Designing a minibinder for a streptococcal DUF416 protein

A tyrosine flanked by acidic residues marks one end of a largely helical site on the target, a DUF416 domain-containing protein from Streptococcus. The starting binder has 64 residues and meets this site mainly through its second helix. All structures and changes in binding described here are predicted, and none is measured.

Target sequence: MEKYEEKIKKELENLTNTQRLLFGACCIDRILHLIAGFDYFLEENHIKRITKEPYLSLCTDWLDSIFLYINMNKDISSDEIEKTLNTLNKIIPDTEEFPDNVVIFTQNSMIGLSYLYEFINKNELIFITNCSDKVIETIDVMYYETDYERLDIHYEEDYKIQFNCIEMIKAGKDITELRKYNQLTRVNNKP

Starting binder: MTLMEKLERLEKEYFKLAKKKNKTREEEKYLRKLKYRISNLYFRIQREIEQRKKGGDDDDDEEQ

Structure prediction before any mutation:
């Protein structure tokens, strides 16, 4: 675990800030779908959201904006960043009110997305390595219960996916190709 | 309950459980979840502090 973290950090140190943001966005793109479980829980229990939109839809729009920003199709103002971060902080669920795993998956995705928006302002590498960590934490929670004997294999497989993502970024693969890879390698997409 | 009060309670529970020898599988599972809840709670607290500074620094110095 620590050797993979240090290798990821070393690889990211050799990237531009735009490439670092793209890597972090790809990490979050592989776990964001897990917010659907929280949306489903709220709907099944007739619990109102703070927002009108389902949280997955809202967070998907925010992640899509990051990819558009990277691709130079759209700018994101400092005011827009702060509004997004404030709304994210309001909607991040409390672990005491909701089912454990669904909440943790949702927290990891929303906090990871928050790190991406922080990075745009601050350009600190720690925000990107924190996105990588949120994927690994999600894998830990997901497989500790269901596949404990192979937990280390799940970690290793995910780090290989992350390294391949870095190689695709270094090779100049376009965002469409990267996001297709992210969809194919989503956490819990390996029946 | 404030986020800081929640953090204090969760940290006490975490350290009490972490010191237990020969934990069951369910106790190990719960301990791992506590670790993540605590980490995520630190993020929420830090974000809240930063938000208050931005709002408070503009208008409410006397109330801080």
């Amino acid at each position: 675990m620590e050797k993979y973290e240090e290798k990821i950090k070393k690889e990211l140190e050799n990237l531009t800030n735009t490439q670092r943001l793209l890597f972090g966005a790809c990490c979050i793109d592989r776990i964001l779908h897990l917010i659907a479980g929280f949306d489903y829980f709220l709907e099944e229990n007739h619990i109102k959201r703070i927002t009108k939109e389902p949280y997955l839809s809202l967070c998907t729009d925010w992640l899509d904006s990051i990819f558009l920003y990277i691709n130079m199709n759209k700018d994101i103002s400092s005011d827009e960043i702060e509004k997004t971060l404030n709304t994210l902080n309001k909607i991040i669920p409390d672990t005491e009110e909701f089912p454990d795993n669904v909440v943790i998956f949702t927290q990891n995705s929303m906090i990871g997305l928050s790190y991406l928006y922080e990075f745009i302002n601050k350009n600190e590498l720690i925000f990107i390595t924190n996105c990588s960590d949120k994927v690994i934490e999600t894998i830990d929670v997901m497989y500790y219960e269901t596949d404990y004997e192979r937990l280390d294999i799940h970690y290793e497989e995910d780090y290989k996916i992350q390294f391949n993502c870095i190689e695709m970024i270094k090779a100049g693969k376009d965002i469409t190709e990267l996001r297709k890879y992210n969809q194919l390698t989503r956490v819990n997409n390996k029946p | 309950m404030t986020l800081m009060e929640k953090l204090e309670r969760l940290e006490k529970e975490y350290f009490k459980l972490a010191k237990k020898k020969n934990k069951t599988r369910e106790e190990e599972k719960y301990l791992r979840k506590l670790k993540y809840r605590i980490s995520n709670l630190y993020f929420r607290i830090q974000r809240e502090i930063e938000q208050r500074k931005k709002g408070g620094d503009d208008d409410d110095d006397e109330e801080q």

Each trial is compared with the parent sequence, the best design up to that point. Below, residues numbered 64 or lower are the binder's, and higher numbers are the target's.

1. Problem: Phe43, in the binder's second helix, rests against the target's Ile92, Ile111, Ser114 and Tyr115. What does F43L do? Solution: The design ranks lower and is set aside. Leucine keeps only the Tyr115 contact, so it is probably too small to cover this patch.

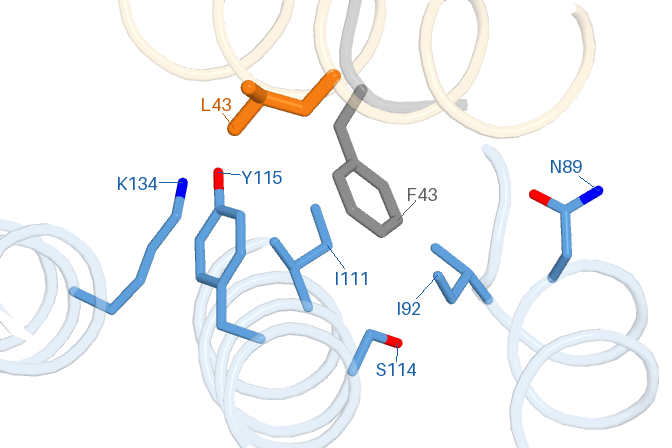
F43L near the target's Ile92, Ile111, Ser114 and Tyr115, with the old side chain gray, the new one orange and target residues blue. Throughout, dashed lines are the polar contacts of just the one model drawn; a bond that most other predictions lack is treated as absent in the text.

2. Problem: In the same helix, Tyr36 lies against Glu137, Asp140 and Val141, hydrogen-bonding to Asp140. Arg47 forms salt bridges with Glu82 and Glu118, hydrogen-bonds to Asn86 and touches Leu85 and Asn89. How do Y36K and R47Y fare together? Solution: Computed binding goes down sharply, and both are dropped. Neither new side chain can be placed reliably. Losing the ring at 36, the charge at 47, or both could be responsible.

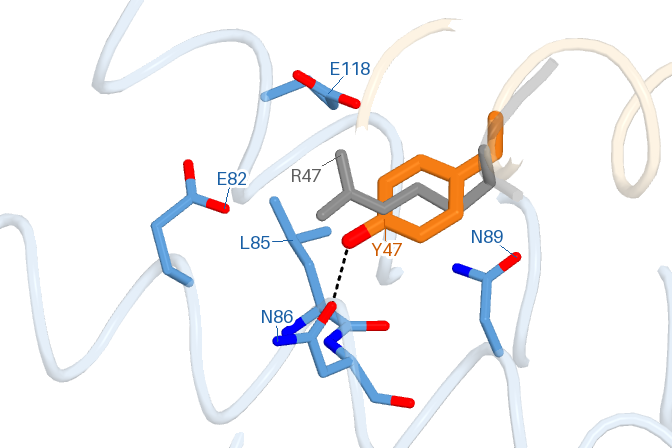
R47Y with the target's Glu82, Leu85, Asn86, Asn89 and Glu118.

3. Problem: Gln64 ends the binder's tail and has no lasting contact with the target. Does Q64D matter? Solution: The rank is essentially unchanged, so the parent sequence stays. Aspartate likewise finds no partner.

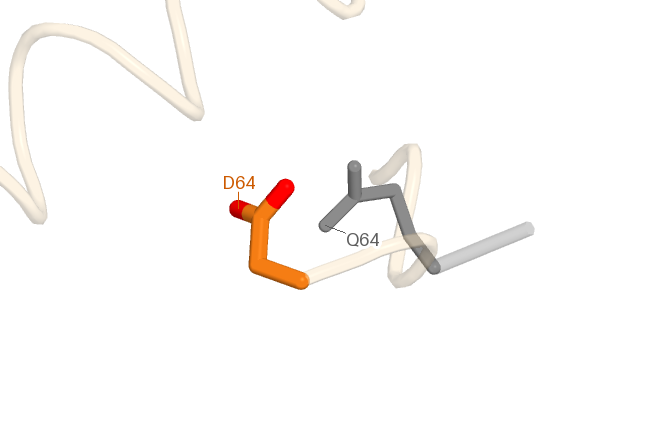
Q64D, with the old binder overlaid on the new pose and no target residue close enough to draw.

4. Problem: Phe43 sits among Ile92, Ile111, Ser114 and Tyr115. What follows from F43Y? Solution: The design is predicted to bind far better and becomes the parent sequence. Tyr43 gives up Ile92 but keeps the other contacts, and now touches and hydrogen-bonds to Glu118. The binder's Arg44 also gains a hydrogen bond to the backbone of Asn89, while a few contacts elsewhere lapse. Tyrosine probably succeeds by keeping the ring while offering a hydroxyl to the acid at the patch's edge.

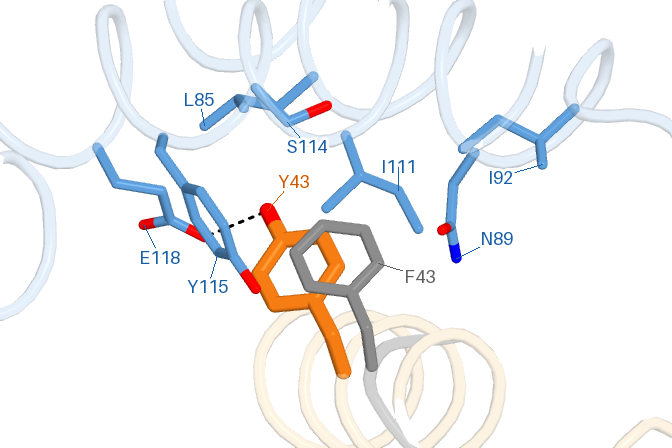
F43Y with the target's Ile111, Ser114, Tyr115 and Glu118.

5. Problem: Leu3, in the first helix, only grazes Asp94. What is the effect of L3E? Solution: It is predicted to destabilize the complex and is not kept. Glu3 puts a negative charge near Asp94, and repulsion is a likely cause. Several contacts along the second helix also shift.

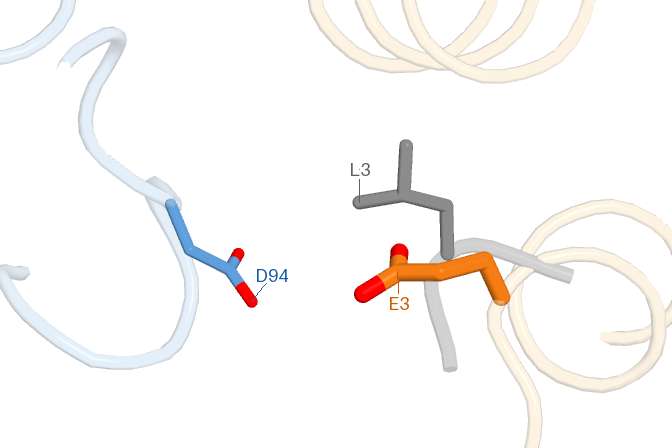
L3E beside the target's Asp94.

6. Problem: Lys54, late in the second helix, forms a salt bridge with Glu82, while Asp59 in the tail has no regular partner. What happens with K54A and D59P? Solution: Computed binding holds about level, and the parent sequence stands. Neither new residue engages the target, and Arg44 loses its contacts with Asn89. The bridge from position 54 seems dispensable.

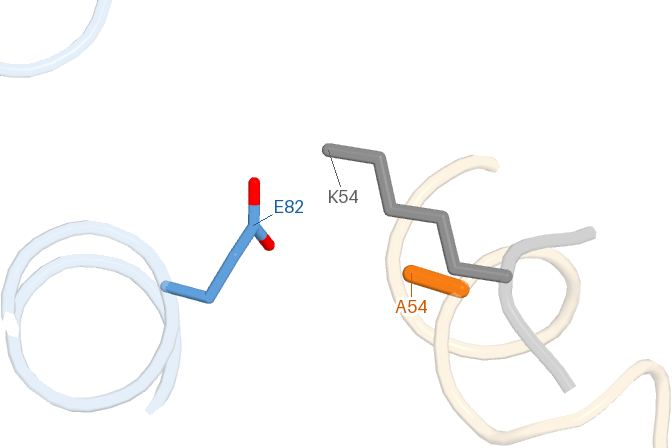
K54A beside the target's Glu82.

7. Problem: Tyr30, in the second helix, brushes Asp100, and Asp59 is unengaged. How does the pair Y30E and D59G rank? Solution: It ranks about the same and is not adopted. Gly59 makes no stable contact, and Glu30 sits near the like-charged Asp100. The contacts do not explain why this is tolerated when Glu3 is not.

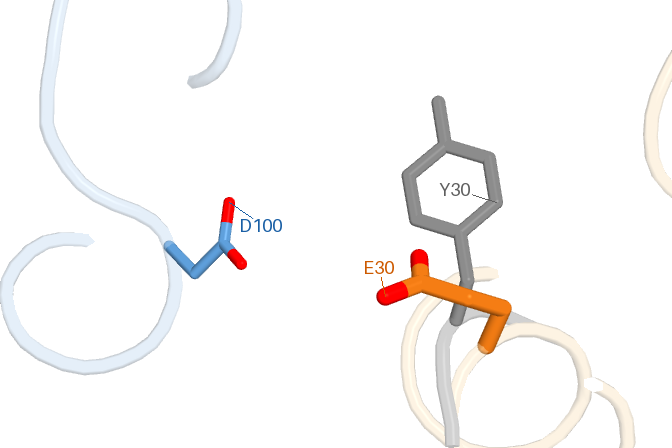
Y30E beside the target's Asp100.

8. Problem: Glu26, early in the second helix, makes no consistent target contact. What does E26A change? Solution: The design is about as likely to bind, by the model, and the parent sequence is retained. Alanine just skims Glu145, apparently too lightly to matter.

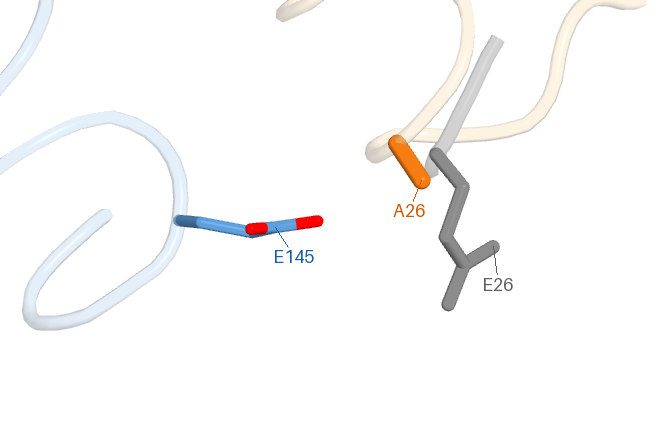
E26A near the target's Glu145.

9. Problem: Lys54 pairs with Glu82, and Asp59 has no partner. What comes of K54R with D59N? Solution: Predicted binding hardly moves, so neither is carried forward. Arg54 preserves the salt bridge and Asn59 stays unengaged, as might be expected of conservative replacements.

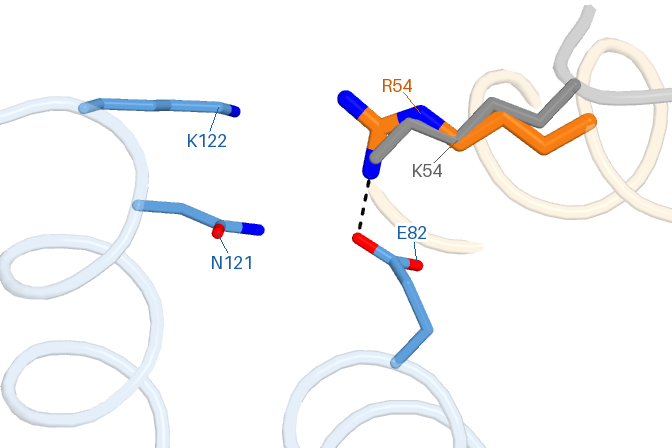
K54R with the target's Glu82, Asn121 and Lys122.

10. Problem: Asp59 lies in the tail, outside the interface. What does D59P do alone? Solution: It ranks level with the parent sequence, which stays. Proline makes no lasting contact either, suggesting that the tail's local stiffness matters little.

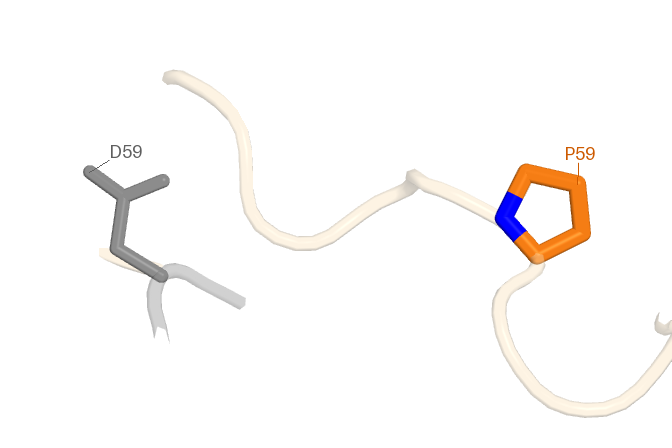
D59P, with the old binder overlaid on the new pose and no target residue near enough to show.

11. Problem: Lys35, in mid-helix, has no steady partner, whereas Lys54 bridges to Glu82. How do K35G and K54A fare? Solution: The predicted stability of the complex is much the same, and the pair is left behind. Neither new residue holds a target contact. Glycine often weakens a helix, but no cost is evident here.

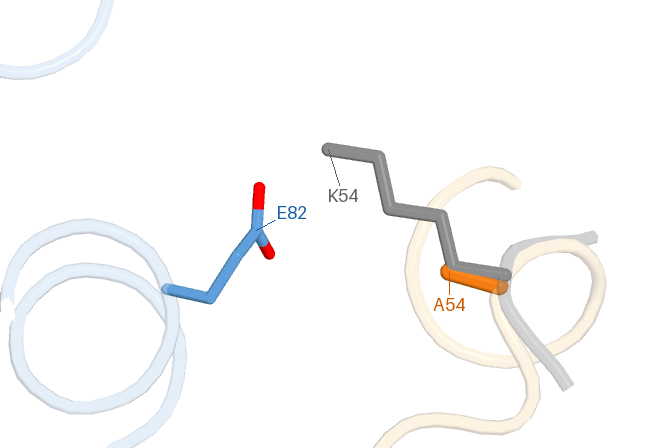
K54A near the target's Glu82.

12. Problem: Lys33, in the second helix, touches Asp100 and Ile104 and hydrogen-bonds to Asn101. Arg47 bridges Glu82 and Glu118 and contacts Leu85, Asn86 and Asn89. What results from K33N with R47G? Solution: The design is predicted to bind far worse and is discarded. Asn33 retains Asn101 and Ile104, but Gly47 keeps only a faint contact with Asn89. The loss of Arg47's network is the likelier cause, though neither replacement is tested alone.

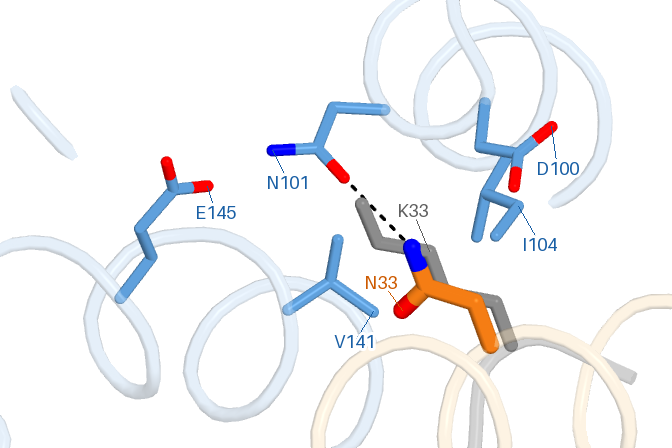
K33N with the target's Asp100, Asn101 and Ile104.

13. Problem: Lys54 lies against Glu82 in a salt bridge. What about K54H? Solution: Computed binding is little changed, and the parent sequence remains. Histidine scarcely reaches Glu82, further evidence that this bridge contributes little.

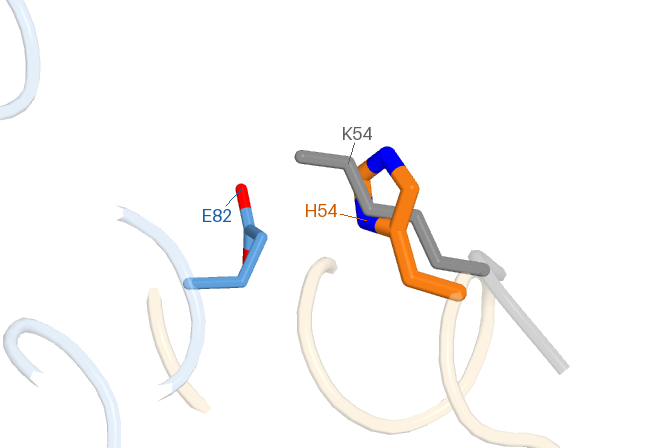
K54H next to the target's Glu82.

14. Problem: Arg25, near the start of the second helix, rests on Tyr144 and Tyr148. Tyr43 covers Ile111, Ser114 and Tyr115 and hydrogen-bonds to Glu118. How do R25N and Y43E perform? Solution: The design ranks far lower and is rejected. Asn25 loses both tyrosines, and Glu43 keeps only Tyr115, to which it hydrogen-bonds. An acid probably suits this partly hydrophobic patch beside Glu118 poorly, but R25N may share the blame.

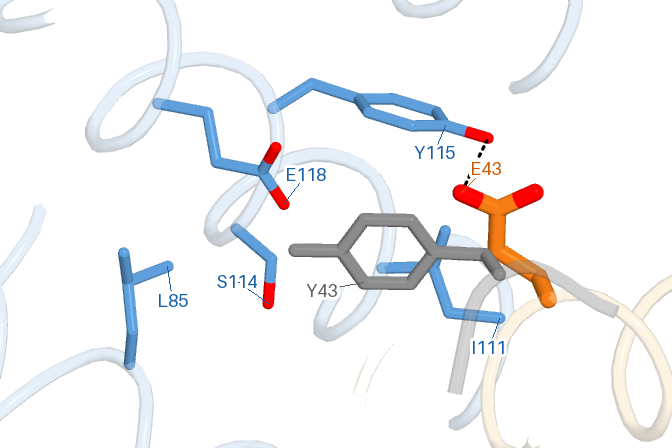
Y43E with the target's Ile111, Ser114, Tyr115 and Glu118.

15. Problem: In the second helix, Lys29 lies against Tyr144 and forms a salt bridge with Glu145. Arg37 only brushes Asp94, Thr95, Glu96, Ile104 and Gln107. What do K29F and R37L do? Solution: Computed binding goes up, and this design becomes the parent sequence. Phe29 gives up the bridge but packs against Val141, Tyr144 and Glu145, while Leu37 settles onto Thr95 and Ile104. Lys33 gains a salt bridge to Asp100. Better nonpolar packing is a plausible reason, though the credit cannot be divided between the replacements.

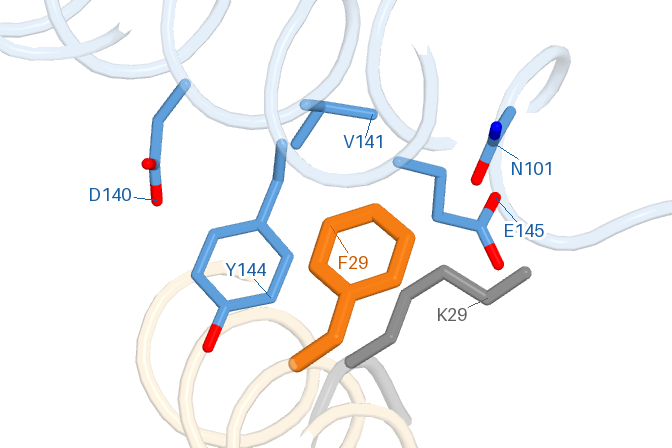
K29F with the target's Val141, Tyr144 and Glu145.

16. Problem: Gln51, late in the second helix, leans on Asn86. What is the effect of Q51V? Solution: The rank stays about the same, and the replacement is not kept. The shorter valine hardly touches Asn86, so that contact seems minor.

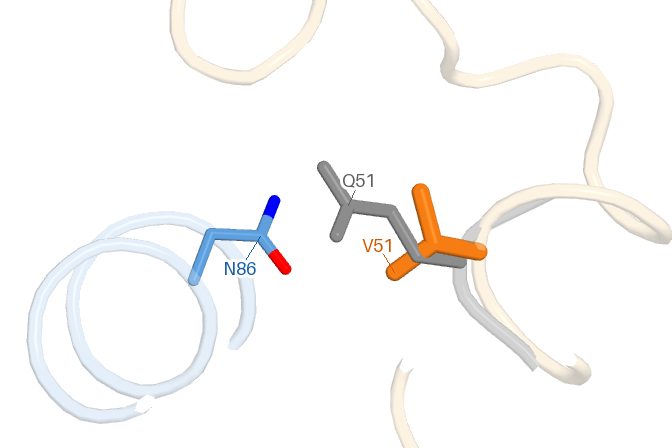
Q51V beside the target's Asn86.

The best design carries F43Y, K29F and R37L. It is predicted to bind far better than the starting binder, and its interface is modelled with confidence.

Final binder: MTLMEKLERLEKEYFKLAKKKNKTREEEFYLRKLKYLISNLYYRIQREIEQRKKGGDDDDDEEQ

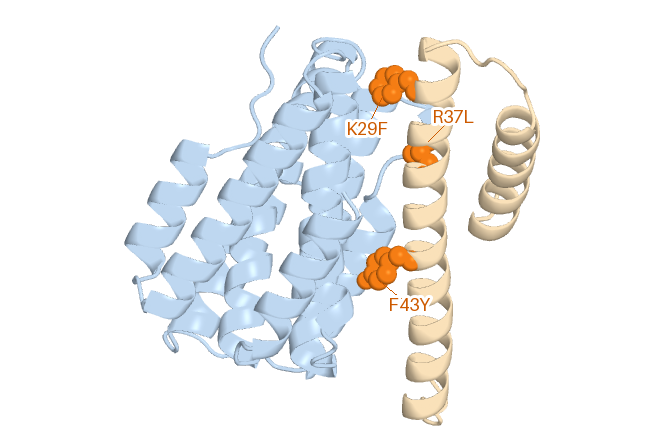
The final complex, with the target pale blue, the binder pale orange and side chains that differ from the start as orange spheres.

The predictions favor a helix that lays nonpolar side chains on the target's hydrophobic patches and offers basic ones to the surrounding acids. The clearest preference is tyrosine at binder position 43, covering Ile111 and Tyr115 and donating a hydrogen bond to Glu118. Phenylalanine at 29 and leucine at 37 are favored as a pair, against Val141 and Tyr144 and against Thr95 and Ile104, respectively.

Arg47, between Glu82 and Glu118, appears worth keeping, as do Tyr36, Lys33 and Arg25, although each is replaced only alongside another residue. The binder's Lys6, Arg9, Arg32 and Arg44 form further salt bridges, and Asn40 hydrogen-bonds to Gln107, Asn108 and Lys134, but these positions are untested.

The predictions disfavor leucine at 43, probably an acid there too, and glutamate at 3 beside Asp94. Positions 26, 30, 35, 51, 54, 59 and 64 tolerate the replacements tried, with no predicted gain.